The target is cytokinin riboside 5'-monophosphate phosphoribohydrolase, a vascular plant enzyme that releases active cytokinin hormones from their nucleotide precursors. The binding site consists of a β-strand and the loops and helices around it.

Target sequence: MARRADAFIALPGGYGTMEELLEMITWSQLGFHQKPVGVLNVDGYYDCLLGLFDKGVEEGFIEASARNIVISAMNAQDLFLKMEEYVAERERVAPAPSQRWNNDCNNYDTNG

Starting minibinder, 65 residues: SNPNGRVTVRVEVVDDKDYVTVEDENGKSVVIYAPSAKAPDSVRARNMGYTMELAALITDLFRRQ

Computed backbone of the complex, before any changes:
């Protein structure tokens, strides 16, 4: 049911958390969504998992672009800022449907 | 930009997976995959703390846009 969200964040957890995280990553690779997938890496809990993703890129099992789907930070505020930047960068590289809403972009910039 | 706008926080359990959704009046939302019910109590308490912190920060950001 998380498919309808504008962003997704995984907290520290076990296999069920990792299953959900990988599902969201895979859906992004397949083009089913372009939403940011965040990982809250408090106390370095996900260091080994993220290191495995990095190893996967090194070994050629994971495309560098697919590695960038996963956004991580050690605290909530930094994570949210990184995910917001990801969305903004994606819109600049791949024209988004929101192109029809110039006022939305201006309102965002003017208000923030 | 809705400084007094209502932000809702919902908890849903689907197939033993806990989801916490933070949503503003415009339908903009962030989903947090919350801790497993099967994790040790100490892990669950820590994750509840992280979830509440995230929800508060997201709520604050939604209200100060």

Binder strand 3 pairs with the target backbone from D6 to L11. On one side, binder strand 2 reaches target E19 and E20. On the other, binder helix 1 covers a nonpolar surface that includes target I9, A76 and F80.

Every structure and outcome here comes from computation rather than laboratory measurement. Each mutant is compared with the parent, the best design up to that point.

## Mutant 1: position 46

R to W at position 46 is disfavored by the calculation. In the parent, this helix 1 arginine only grazes target D43, and with tryptophan the binder cannot be placed reliably. So marginal a contact does not explain the result.

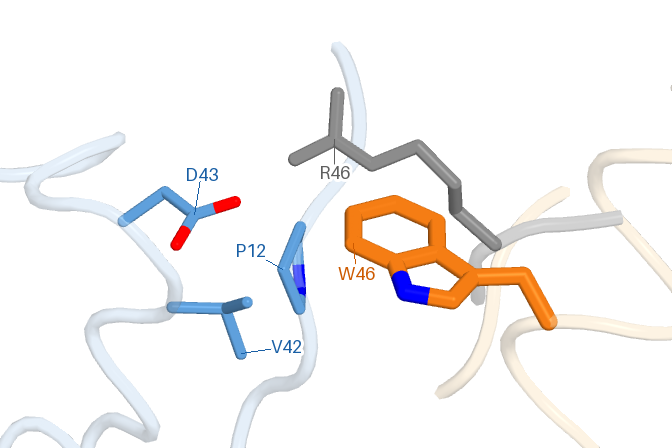
R to W at position 46 near target P12, V42 and D43, with the old side chain gray, the new one orange and target residues blue. Throughout, dashed lines are the polar contacts of just the one model drawn; the text goes by what most predictions agree on, which may be fewer bonds.

## Mutant 2: position 61

L to V at position 61 is expected to leave affinity essentially unchanged. From helix 1, leucine rests against target F80, while valine touches both F80 and E84. A smaller nonpolar group apparently serves about as well, and the parent keeps leucine.

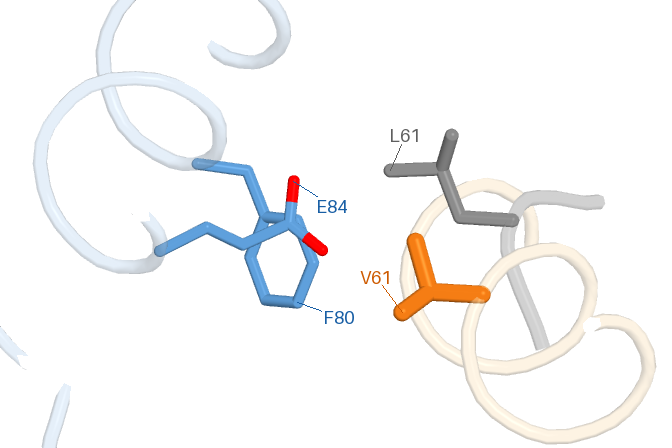
L to V at position 61, beside target F80 and E84.

## Mutant 3: position 54

L to G at position 54 is expected to reduce affinity sharply. Leucine projects from helix 1 onto target I9 and A76, whereas the mutant has no dependable binding pose. Glycine probably leaves a hydrophobic cavity and may also loosen the helix.

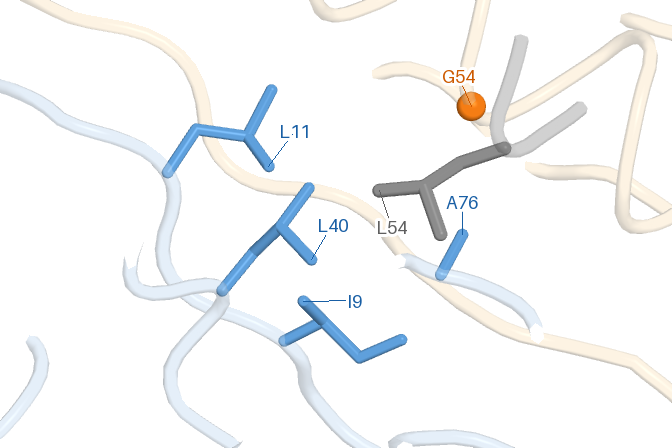
L to G at position 54, among target I9, L11, L40 and A76.

## Mutant 4: position 57

L to Q at position 57 is disfavored by the calculation. This helix 1 leucine lies against target A76 and Q77, and the complex becomes uncertain with glutamine. A polar amide is costly to bury, which may make it a poor replacement.

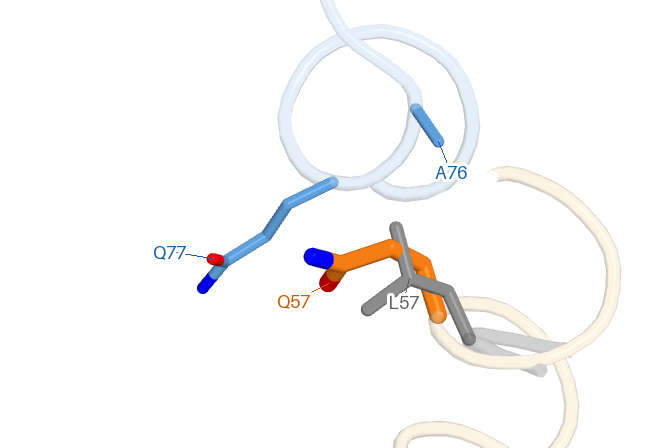
L to Q at position 57, with target A76 and Q77.

## Mutant 5: position 51

With T to Y at position 51, affinity is expected to fall. Threonine, in helix 1, makes only glancing contact with target L11, and no convincing complex emerges for the mutant. There may be too little room for an aromatic ring.

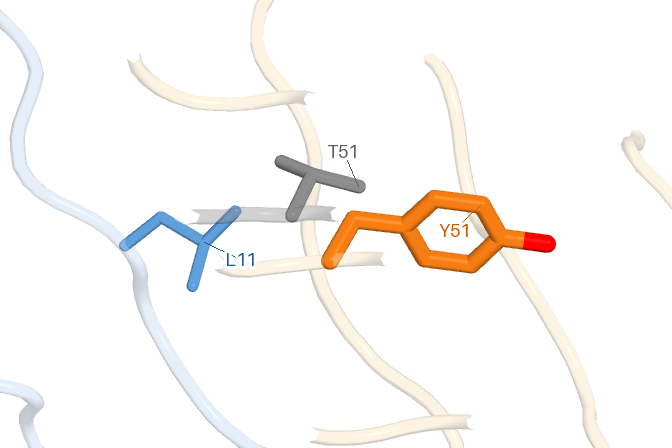
T to Y at position 51, next to target L11.

## Mutant 6: position 34

A to K at position 34 is neutral in the calculation. Alanine in strand 3 just brushes target L11, and lysine finds no lasting partner. This side chain seems to contribute little, and the substitution is not kept.

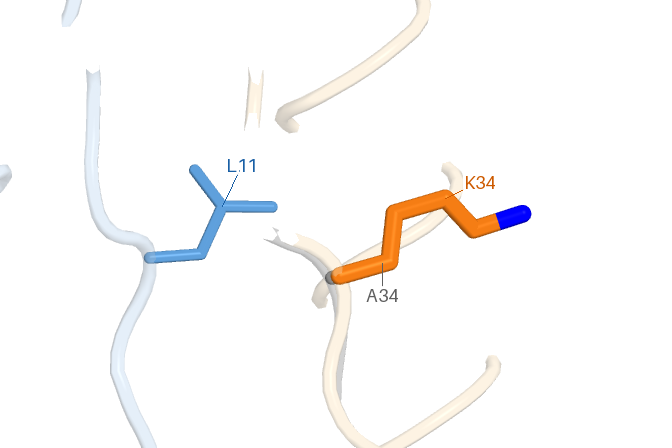
A to K at position 34, near target L11.

## Mutant 7: position 61

L to Y at position 61 is expected to enhance affinity. Tyrosine retains leucine's contact with target F80 and extends to E84, while binder E12 gains a contact with target M1. Valine also reaches E84 without benefit, so the advantage may lie in the broader packing surface of the ring. This mutant becomes the parent.

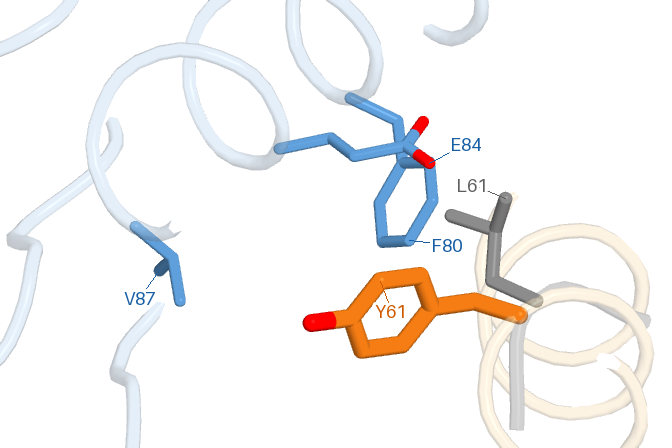
L to Y at position 61 near target F80, E84 and V87, with the old binder superimposed on the new pose.

## Mutant 8: position 33

Y to N at position 33 makes little difference to predicted affinity. Both residues hold strand 3 to target I9 and L11 through backbone hydrogen bonds, and both touch F8 and T17. Asparagine gives up packing against target G16 and E20 but adds a hydrogen bond to T17. Elsewhere, binder K17 meets target G16, and binder L57 loses target Q77. These changes appear to cancel, and the parent retains tyrosine.

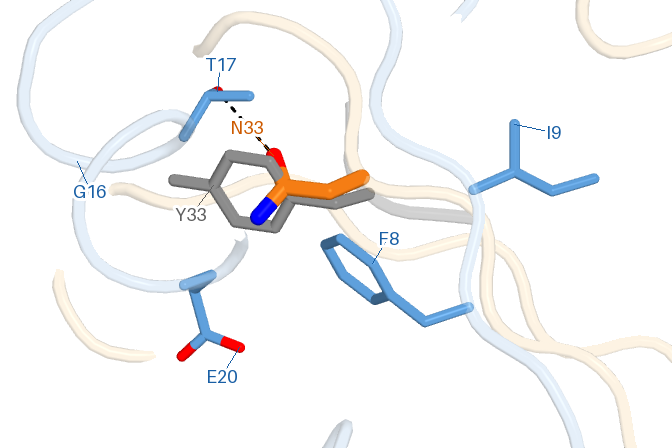
Y to N at position 33, with target F8, I9, G16, T17 and E20.

## Mutant 9: position 53

E to W at position 53 is disfavored by the calculation. Either residue contacts target A76 from helix 1, but in the mutant binder Y33 loses touch with target G16. The large ring finds no additional partner and probably suits this position less than a charged, helix-friendly glutamate.

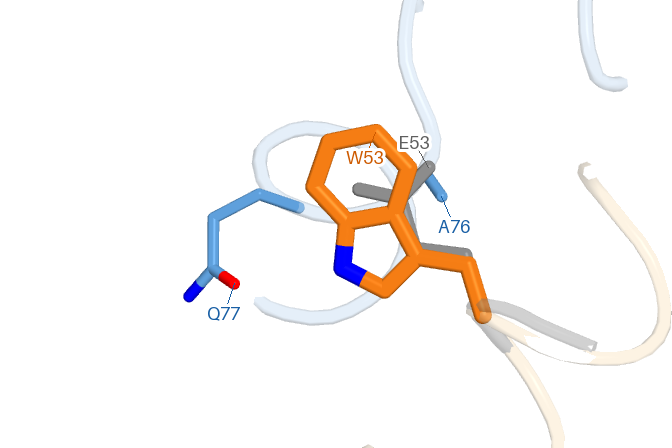
E to W at position 53 near target A76 and Q77, with the old binder overlaid on the new pose.

## Mutant 10: position 64

R to Y at position 64 is expected to reduce affinity. Near the end of helix 1, arginine forms a salt bridge with target E84. Uncharged tyrosine makes no persistent contact, so the missing charge pair is the likely cause.

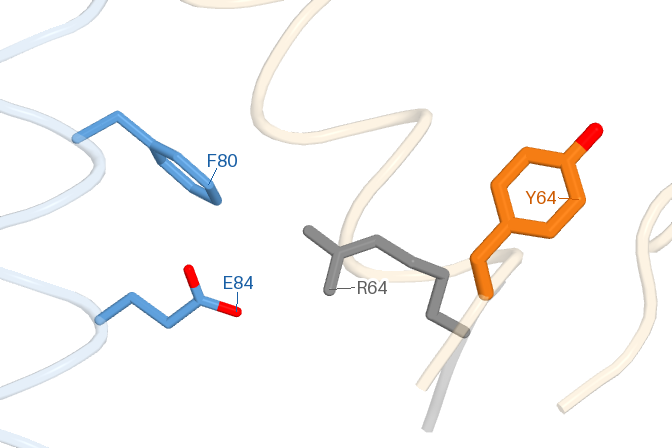
R to Y at position 64, beside target F80 and E84.

## Mutant 11: position 35

P to G at position 35 is favored by the calculation. This strand 3 position trades a faint contact with target P12 for one with T17. Binder K17 loses its salt bridge to target E19, and binder Y19 and Y33 stop packing against target E20 and G16, respectively. The contacts do not explain the gain, though replacing rigid proline may let the strand settle more comfortably. G35 joins Y61 in the parent.

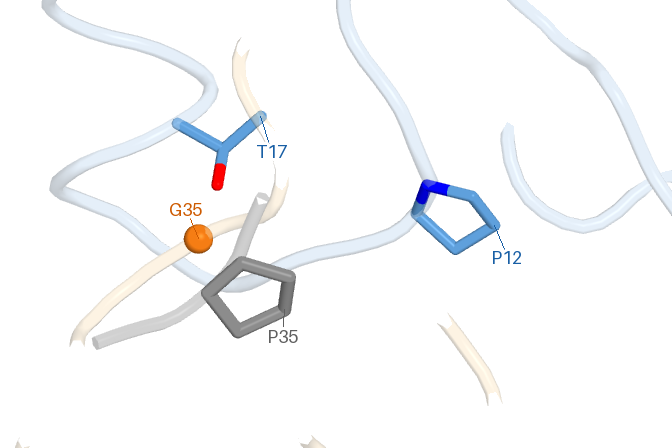
P to G at position 35, with target P12 and T17.

## Mutant 12: position 53

For E to N at position 53, reduced affinity is expected. Glutamate lies against target A76, which the shorter asparagine scarcely reaches. Since tryptophan keeps that contact and is also disfavored, glutamate's charge or helix propensity may matter more than the contact itself.

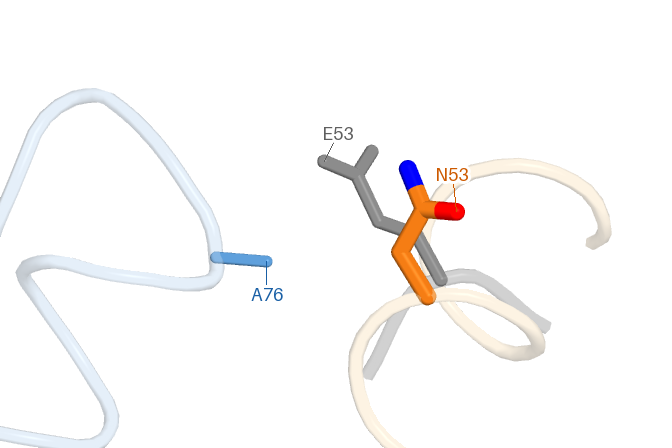
E to N at position 53, next to target A76.

## Mutant 13: position 54

L to S at position 54 is strongly disfavored by the calculation. Where leucine nestles against target I9 and A76, serine leaves the binder's placement unresolved. Like glycine, it presumably lacks the nonpolar bulk to fill this space.

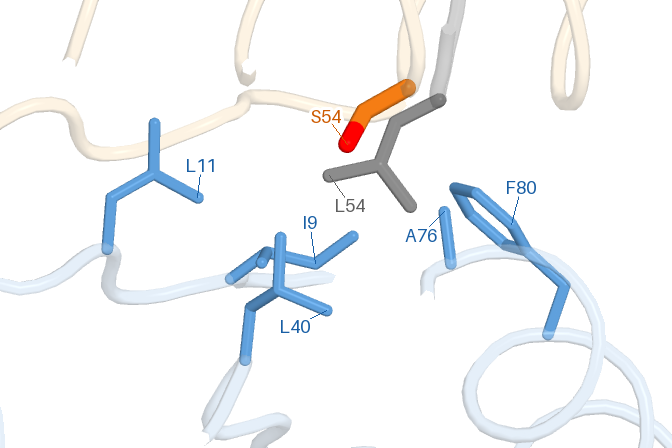
L to S at position 54, among target I9, L11, L40, A76 and F80.

## Mutant 14: position 30

V to R at position 30 is expected to reduce affinity greatly. Valine in strand 3 covers target A7 and I9, whereas arginine forms salt bridges with target D6 and E84. Binder K28 loses contact with target D6, and binder S29 loses its backbone hydrogen bond to target A7. The new charge pairs apparently cannot repay the lost hydrophobic packing and strand pairing.

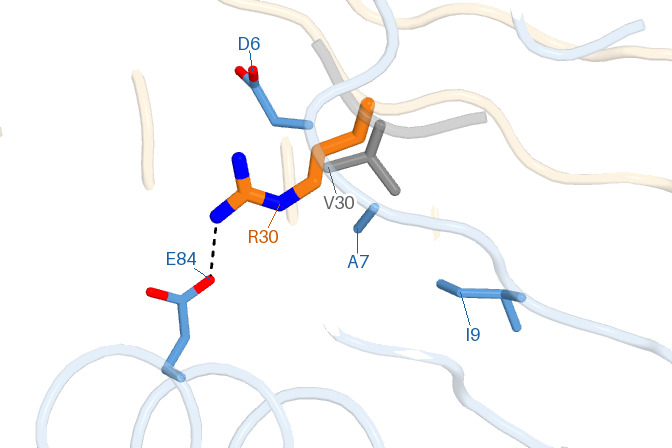
V to R at position 30, with target D6, A7, I9 and E84.

## Mutant 15: position 33

Y to N at position 33, now in the parent carrying G35, is strongly favored by the calculation. Asparagine preserves the backbone pairing and the contacts with target F8 and T17. In place of tyrosine's packing against target E20, it hydrogen-bonds to both T17 and E20. Binder Y19 regains packing against E20, although binder K17 loses its salt bridge there, and binder I32 and Y50 lose contact with target L11.

The parent in which this substitution is neutral differs only at position 35. Glycine may therefore give the amide the freedom to reach both polar partners. This mutant becomes the parent.

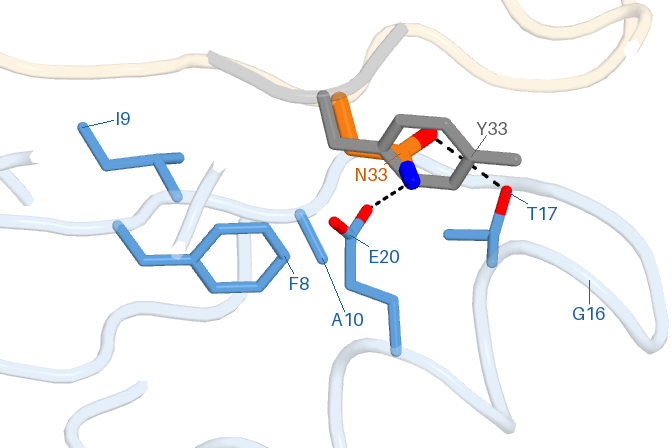
Y to N at position 33, among target F8, I9, A10, G16, T17 and E20.

## Mutant 16: position 54

L to G at position 54 is heavily disfavored by the calculation. The parent's leucine still sits against target I9 and A76, and glycine again yields no trustworthy pose. Gains elsewhere do not seem to make this hydrophobic anchor dispensable.

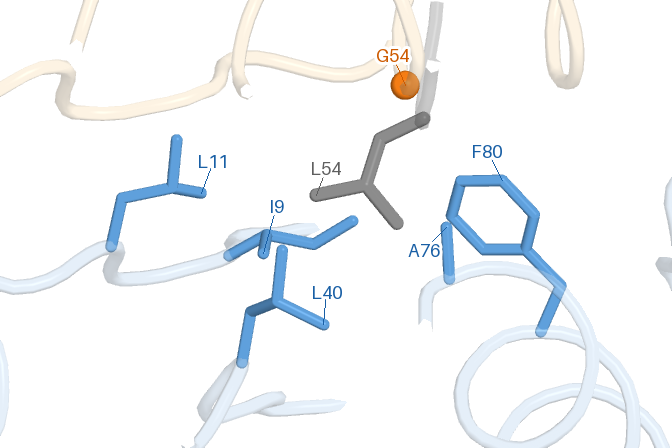
L to G at position 54, with target I9, L11, L40, A76 and F80.

## What the predictions favor

The best design overall is mutant 15, which combines Y to N at position 33, P to G at position 35 and L to Y at position 61. The calculation strongly favors it over the start and predicts its interface with confidence.

Final sequence: SNPNGRVTVRVEVVDDKDYVTVEDENGKSVVINAGSAKAPDSVRARNMGYTMELAALITDYFRRQ

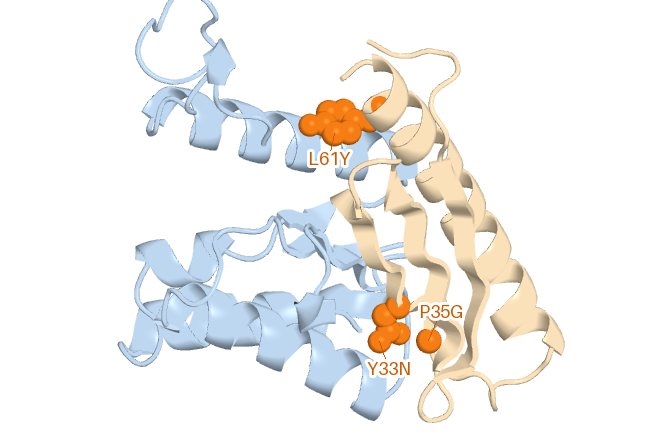
The final complex, with the target pale blue, the binder pale orange and the side chains that differ from the start as orange spheres.

The predictions favor a binder that pairs a strand with the target backbone through positions 29, 31 and 33, and covers the adjacent nonpolar surface with V30, L54 and L57. Farther along the helix, they prefer an aromatic Y61 against target F80 and a positive R64 opposite target E84. Glutamate is the best residue tried at binder position 53. Facing target T17 and E20, the small polar N33 is preferred when accompanied by a flexible G35.

The calculations argue most strongly against tiny side chains at binder position 54 and a long, charged one at 30, even when it adds salt bridges. They also discourage a polar residue at 57, loss of the charge at 64, and bulky aromatics at 46, 51 and 53.